# Designing an antibody Fv against an Aureimonas DUF3253 protein

The target is the DUF3253 domain-containing protein from Aureimonas: MSKDIRDRIISMVEERAERPVDPAEIARSLVGSDEKQWRLLMTPIRREAIKLAEKGRVVLLRKGRQIDPADLRGVYRISSAAAAGAGKSASVLPVNQ

The starting Fv, with heavy (H:) and light (L:) chains each numbered sequentially: VH: DVQLQESGPSLVKPSQTLSLTCSVTGDSITSGSWSWIRKFPGNRLEYMGYVDGSGGADYNPSLKSRISITRDTSKNQYYLDLNSVTTEDTATYYCANRSGRYWGQGTLVTVSA VL: DIVLTQSPATLSVTPGNSVSLSCRASQSVDEFLHWYQQKSHESPRLLIKAADVLQSGIPSRFSGSGSGTDFTLSINSVETEDFGMYFCQQSLTDIYTFGGGTKLEIK

Predicted structure:
């Protein structure tokens, strides 16, 4: 489960390049459109996204701004670290560097 | 170059409220989450709680009836209030950002009659 | 509450030798385990995040490993500035917990 989620986060973020990915899109890609099923994945997805962000593989965004994984609460999106590092105008860095 | 600085009394009497201020420079407190941590004599660390970028707070259950963490975004400060202190609350109090990258220098608070 | 147990409580080492410090969690914390150094009269200094991510400005002689319940901080070729206290911390839960610390001292 966690490996499948981690791999799907990476592949969807890479496929989207510069467009951030909504966690619900990842959930639906794994188990389909039944809300009772994909909602169950929202916490595991958040967990894997935080790990990937701590390791520098993805960045977490809130309202278009990069946030520290430790500050993650509520709504967020996931983007590739390469897109953030390329100097695009996608986000303003959070307090933690 | 985010910097944090604790301020407040170094001596508090039992049963009173311990009130501390953390002043933050180099970033807005609304862009992250901010913690209070204390270190007891004997080197035991305790995470007391935090306030998030929207002003919501969460507290260590062991302190929940006595603790309040608040902020003033216009002053870029956040605060610790610990009610009904005893000598067991004697510790060095630190403010820190939630990721643990930035810490204040710490302030020793002694609770004594 | 997740209890973190650090061992040994005190570790004596001759500078130049290598050491490993242990942190054991009472239940799995996945990879959400972090390491701090605290020298006398200083604030804690973050060394390692997420079990193995060396923080900016931390010497490469520091490294971390582990997942689940068993974690290790390694210091290759200890230097005199490395003596002090070391703490592990978990962030799996919203309210963090710390280990009891390991004191690294000169042999």
């Amino acid at each position: 489960m966690s490996k499948d989620i981690r791999d799907r986060i990476i592949s969807m973020v890479e496929e989207r390049a510069e467009r951030p990915v909504d966690p619900a899109e990842i959930a639906r890609s794994l188990v389909g459109s039944d809300e009772k099923q994909w909602r169950l994945l929202m916490t595991p997805i958040r967990r894997e996204a935080i790990k990937l962000a701590e390791k520098g593989r993805v960045v977490l965004l809130r309202k278009g701004r990069q946030i520290d994984p430790a500050d993650l609460r509520g709504v967020y999106r996931i983007s590739s670290a390469a897109a953030a590092g390329a100097g695009k105008s996608a986000s303003v860095l959070p307090v933690n560097q | 170059d985010v910097q944090l600085q604790e301020s407040g009394p170094s001596l508090v009497k039992p049963s009173q409220t311990l009130s501390l201020t953390c002043s933050v420079t180099g970033d807005s407190i609304t862009s992250g989450s901010w913690s209070w941590i204390r270190k007891f004599p004997g080197n035991r660390l305790e995470y007391m709680g935090y306030v998030d970028g929207s002003g919501g707070a969460d507290y260590n259950p062991s302190l929940k009836s006595r603790i309040s963490i608040t902020r003033d975004t216009s002053k870029n400060q956040y605060y610790l209030d610990l009610n009904s202190v005893t000598t067991e609350d004697t510790a060095t109090y630190y403010c820190a950002n939630r990721s643990g990258r930035y810490w204040g220098q710490g302030t020793l608070v002694t609770v004594s009659a | 509450d997740i209890v973190l147990t650090q061992s040994p409580a005190t570790l004596s080492v001759t500078p130049g030798n290598s050491v490993s410090l242990s942190c054991r969690a009472s239940q799995s914390v996945d990879e959400f385990l972090h390491w701090y150094q605290q020298k006398s009269h200083e604030s804690p200094r973050l060394l390692i995040k997420a079990a193995d991510v060396l923080q900016s400005g931390i010497p490469s002689r520091f490294s971390g490993s582990g997942s689940g319940t068993d974690f290790t901080l390694s210091i290759n070729s200890v230097e005199t500035e490395d003596f002090g206290m070391y703490f592990c911390q978990q962030s799996l839960t919203d309210i963090y917990t710390f280990g009891g610390g390991t004191k690294l001292e000169i042999k």

Every structure and outcome here is computed, with nothing measured in a laboratory.

## 1. L:F32T

What happens when L:F32T puts a small polar residue in CDR-L1?

The result is a large predicted loss. L:Phe32 rests against Arg47, Ile50 and Lys51 on a target helix, whereas the variant cannot be placed reliably. Threonine is probably too small to cover this patch.

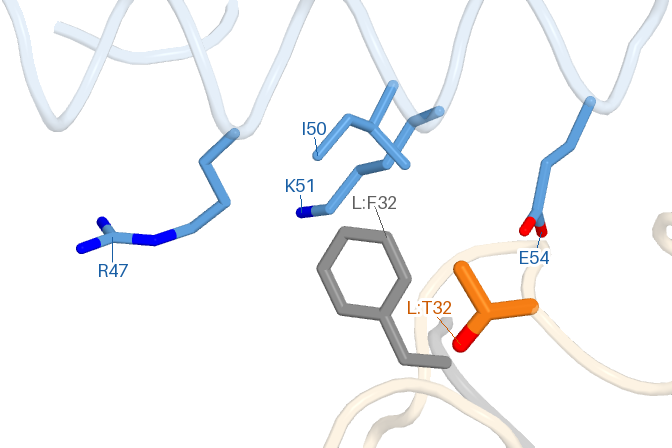
L:F32T beside target Arg47, Ile50, Lys51 and Glu54, with the old side chain gray, the new one orange and target residues blue. The close-ups each come from a single predicted structure, whose polar contacts are dashed; the text goes by what most predictions agree on, which may be fewer bonds.

## 2. L:F32W

How does a larger aromatic, L:F32W, fare there?

It scores far below the parent, again without a dependable pose. The helical patch seems to require phenylalanine's size and shape, so L:Phe32 stays.

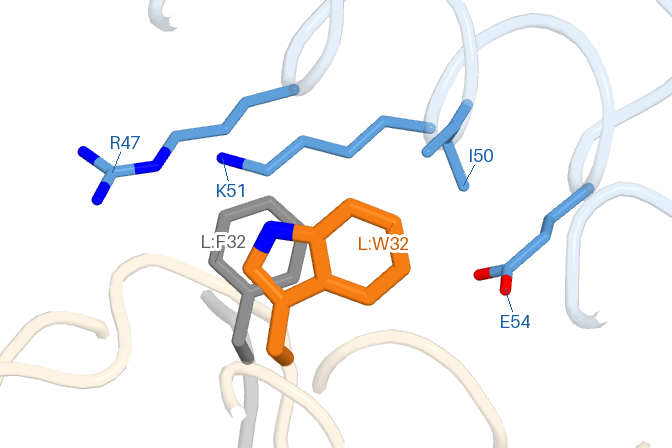
L:F32W beside target Arg47, Ile50, Lys51 and Glu54.

## 3. H:S31A

Does removing a CDR-H1 hydroxyl with H:S31A matter?

The replacement is predicted to be tolerated, but is not kept. Serine only grazes target Asp71, and alanine only grazes Arg65 and Asp71, suggesting that the hydroxyl contributes little.

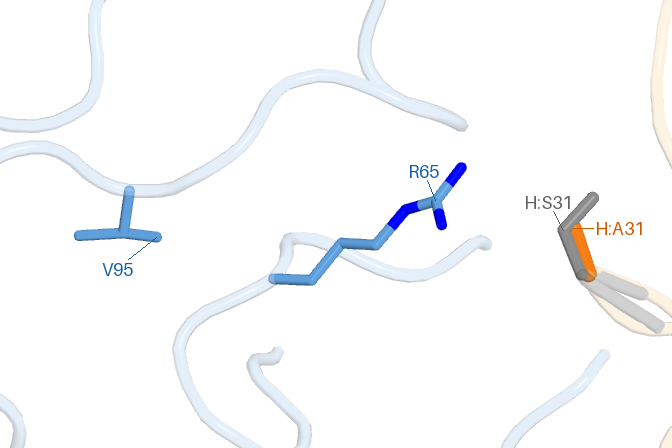
H:S31A with target Arg65 and Val95.

## 4. H:D58Y

What does H:D58Y do in CDR-H2?

It brings a predicted gain and becomes the parent. Aspartate has no lasting target contact, while tyrosine lies against Arg73, in a target loop, and hydrogen-bonds to it. L:Asp94 also gains a salt bridge to Arg73, so the benefit may come from enclosing that arginine more fully.

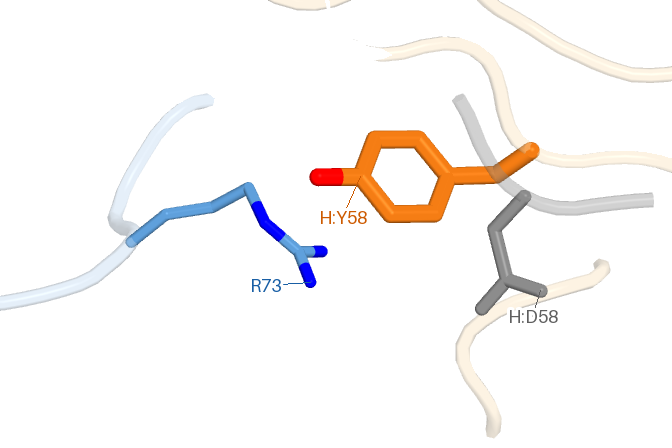
H:D58Y with target Arg73.

## 5. L:D94G

What follows when L:D94G removes a CDR-L3 side chain?

Predicted affinity decreases sharply. The parent's L:Asp94 pairs with target Arg73, but the variant has no reliable pose. Lost charge or a more flexible loop could be responsible, and this replacement cannot separate them.

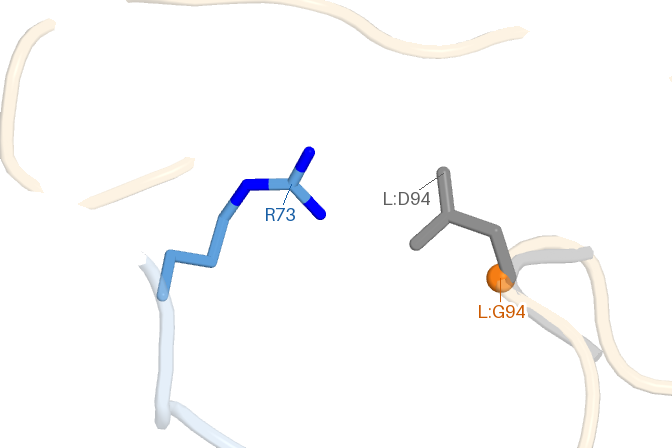
L:D94G near target Arg73, with the variant overlaid on the parent's pose.

## 6. H:D52Y

How does tyrosine fare elsewhere in CDR-H2, as H:D52Y?

It is predicted to be severely damaging. H:Asp52 sits against target Arg73 and forms a salt bridge with it, while the tyrosine variant's placement is uncertain. A bulky neutral ring may crowd this site as well as removing its charge.

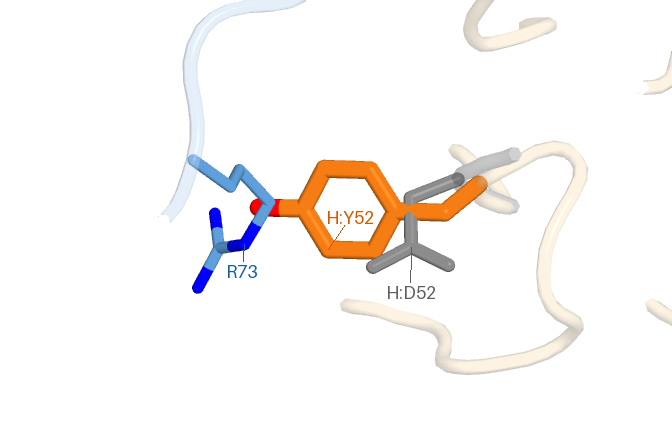
H:D52Y near target Arg73, with the variant overlaid on the parent's pose.

## 7. H:I29V

What is the effect of shortening a CDR-H1 side chain with H:I29V?

Predicted affinity is essentially unchanged, and the parent stays. Neither residue makes steady contact with the target, which probably explains the indifference.

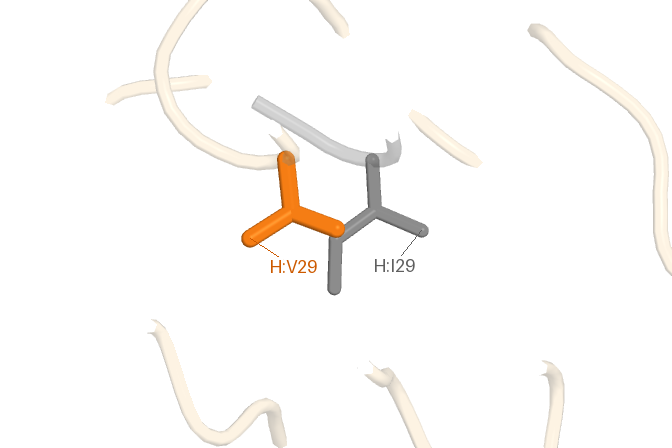
H:I29V, with no target residue near enough to show.

## 8. H:R101Y

What comes of trading charge for a ring in CDR-H3 with H:R101Y?

The variant scores below the parent. Arginine forms a salt bridge with target Asp68, whereas tyrosine merely brushes Asp68, Val92 and Leu93. The binder shifts, and target Arg73 loses its packing with H:Asp52 and its hydrogen bond with H:Tyr58. A new hydrogen bond from H:Ser33 to target Asp71 and a salt bridge from L:Asp30 to target Arg47 apparently do not compensate.

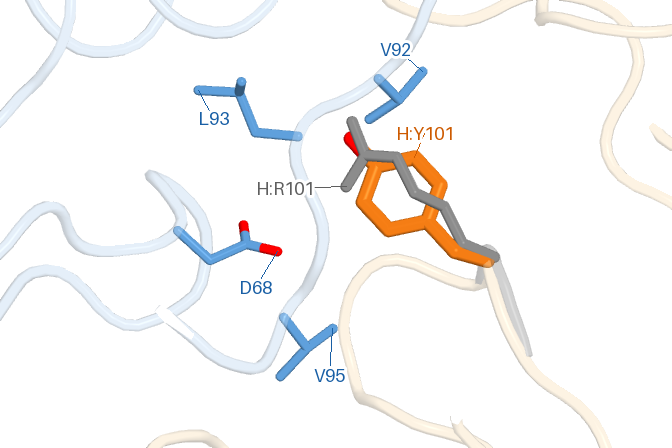
H:R101Y with target Asp68, Val92, Leu93 and Val95, the parent overlaid on the variant's pose.

## 9. H:S33R

How does a positive charge in CDR-H1, H:S33R, fare?

This is a predicted loss. Arginine retains serine's backbone hydrogen bond to target Asp71 and adds one to the backbone of Leu72, but brings its charge close to Arg73. Repulsion may explain why Arg73 loses its packing with H:Asp52 and its contacts with H:Tyr58.

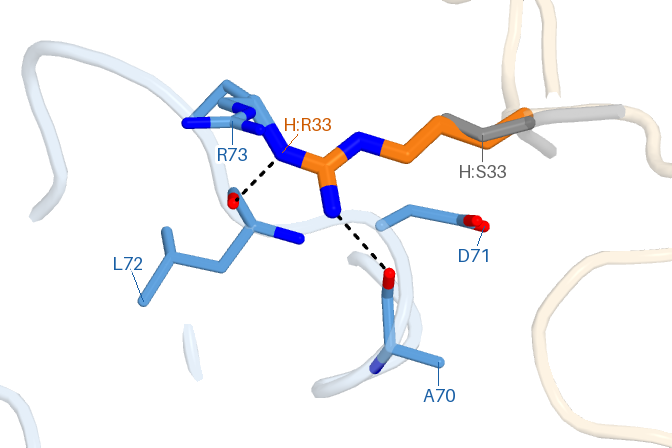
H:S33R with target Ala70, Asp71, Leu72 and Arg73.

## 10. H:G53D

How does a negative charge in CDR-H2, H:G53D, fare?

Predicted affinity increases, making this the new parent. Glycine has no stable target contact, while aspartate reaches Arg62 in a target loop, and that salt bridge is the likely benefit. Elsewhere, L:Val53 gains packing against target Glu54, and L:Ala50 loses its backbone hydrogen bond to target Lys55.

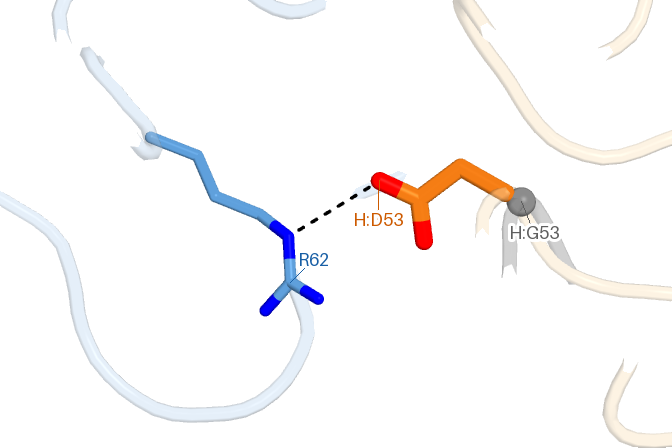
H:G53D with target Arg62.

## 11. H:Y58F

What happens when H:Y58F removes this CDR-H2 tyrosine's hydroxyl?

The variant scores about level with the parent, which is retained. Tyrosine's hydrogen bond and packing with target Arg73 both disappear, so the contacts do not explain the result. The earlier gain here may owe more to having a ring, or to removing aspartate, than to the hydroxyl.

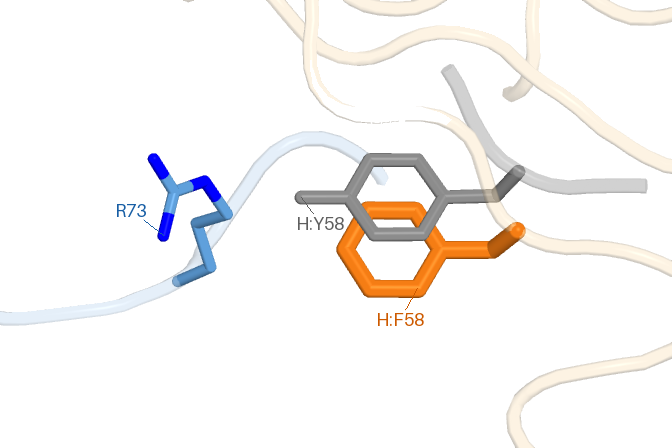
H:Y58F with target Arg73.

## 12. H:R98L

What does the hydrophobic replacement H:R98L do in CDR-H3?

It causes a large predicted loss. Arginine hydrogen-bonds to the backbone of target Ala70, which leucine's side chain cannot do, and leucine only skims Ala70, Asp71 and Arg73. Target Arg73 also loses its packing with H:Asp52 and its contacts with H:Tyr58, suggesting that H:Arg98 helps position this target loop.

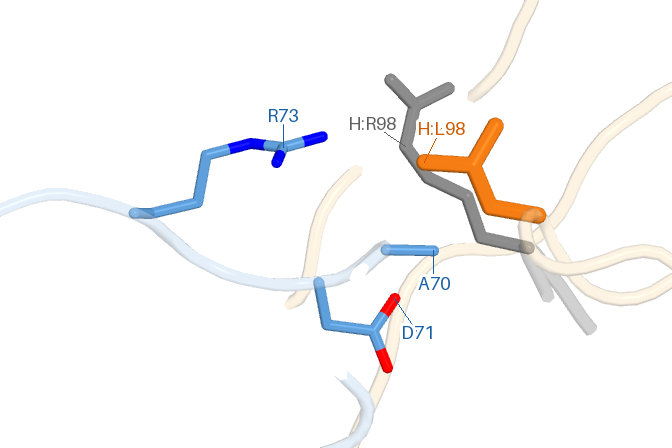
H:R98L with target Ala70, Asp71 and Arg73.

## 13. L:D94Y

How does CDR-L3 respond to the aromatic replacement L:D94Y?

The variant scores far below the parent. Aspartate's salt bridge to target Arg73 is no longer possible, and no trustworthy pose emerges. The ring may be too bulky for this position.

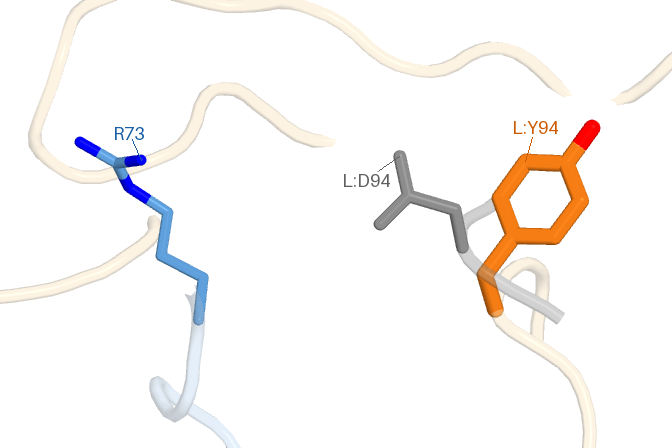
L:D94Y with target Arg73.

## 14. L:V53Y

What follows from enlarging a CDR-L2 side chain with L:V53Y?

Predicted affinity decreases. Tyrosine lies against target Glu54 and Lys55 as valine does, but the binder shifts, adding a hydrogen bond from H:Ser99 to target Asp68 and packing between L:Ala50 and Lys55. These contacts do not account for the loss, though the shift may reflect a poorer fit.

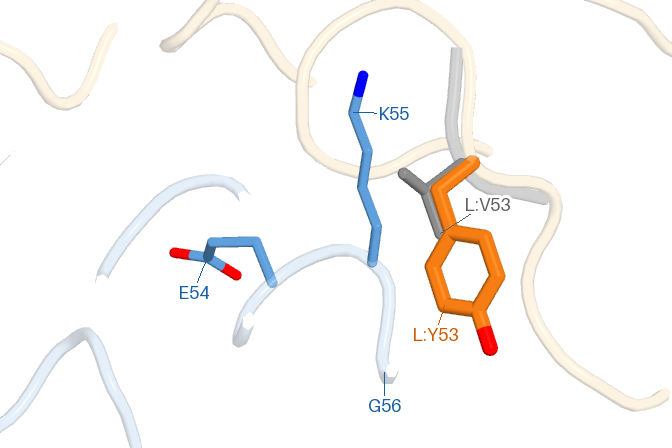
L:V53Y with target Glu54, Lys55 and Gly56, the parent overlaid on the variant's pose.

## 15. L:D94S

What about a small polar residue in CDR-L3, L:D94S?

It is predicted to be tolerated, though not carried forward. Serine gives up the salt bridge and has no steady target contact. Target Arg73 also loses its hydrogen bond with H:Tyr50 and its contacts with H:Tyr58, but gains a salt bridge with H:Asp53 and a hydrogen bond with H:Ser54.

The charge is thus dispensable in this parent, and glycine and tyrosine may suffer from flexibility and bulk instead. However, the glycine variant also lacks H:Asp53 as an alternative partner for Arg73.

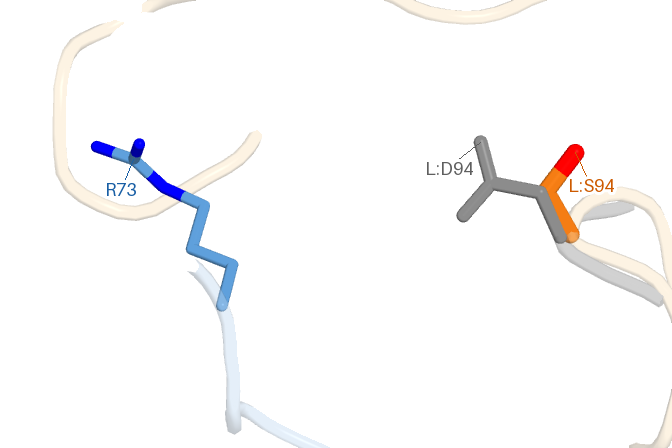
L:D94S with target Arg73.

## 16. H:S33F

What does a neutral ring in CDR-H1, H:S33F, do?

It is predicted to be advantageous and is kept. Serine's backbone hydrogen bond to target Asp71 gives way to packing across Asp71, Leu72 and Arg73. This apparently outweighs the loss of H:Asp52's packing and salt bridge with Arg73. Unlike arginine here, phenylalanine adds surface without a repelling charge.

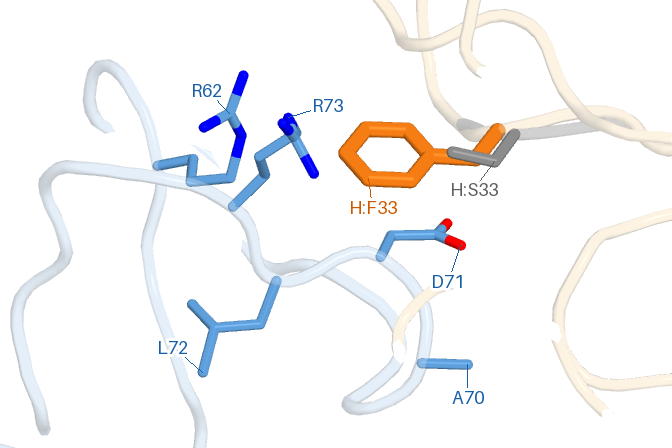
H:S33F with target Arg62, Ala70, Asp71, Leu72 and Arg73.

## What the target wants from a binder

The best design combines H:D58Y, H:G53D and H:S33F, has a confidently modelled interface and scores far above the start: VH: DVQLQESGPSLVKPSQTLSLTCSVTGDSITSGFWSWIRKFPGNRLEYMGYVDDSGGAYYNPSLKSRISITRDTSKNQYYLDLNSVTTEDTATYYCANRSGRYWGQGTLVTVSA VL: DIVLTQSPATLSVTPGNSVSLSCRASQSVDEFLHWYQQKSHESPRLLIKAADVLQSGIPSRFSGSGSGTDFTLSINSVETEDFGMYFCQQSLTDIYTFGGGTKLEIK

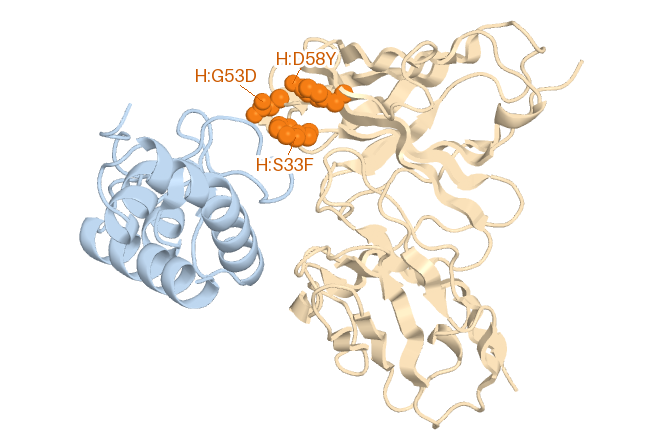
The final complex, with the target pale blue, the binder pale orange and side chains that differ from the start as orange spheres.

Along the target helix, the predictions favor phenylalanine at L:32, against Arg47, Ile50 and Lys51, and compact valine over tyrosine at L:53. Complementary charges, untested by replacement, surround them: L:Asp30 meets target Lys51, L:Glu31 and L:Asp52 meet Lys55, and framework L:Lys49 meets Glu54.

At the target loops, they favor phenylalanine at H:33, an aromatic at H:58, and an acid at H:53, which pairs with target Arg62 and Lys63 in the final model. Arginine is preferred at H:98, for the backbone of target Ala70, and at H:101, for Asp68. Target Arg73 is a hub, held by H:Phe33, H:Tyr50, H:Tyr58 and L:Asp94, with serine also tolerated at L:94 in an earlier parent.

The predictions argue against threonine or tryptophan at L:32, a positive charge at H:33, glycine at L:94, and hydrophobic or aromatic replacements for the CDR-H3 arginines. Rings help only at particular sites: tyrosine at H:52, L:53 or L:94 is predicted to be damaging.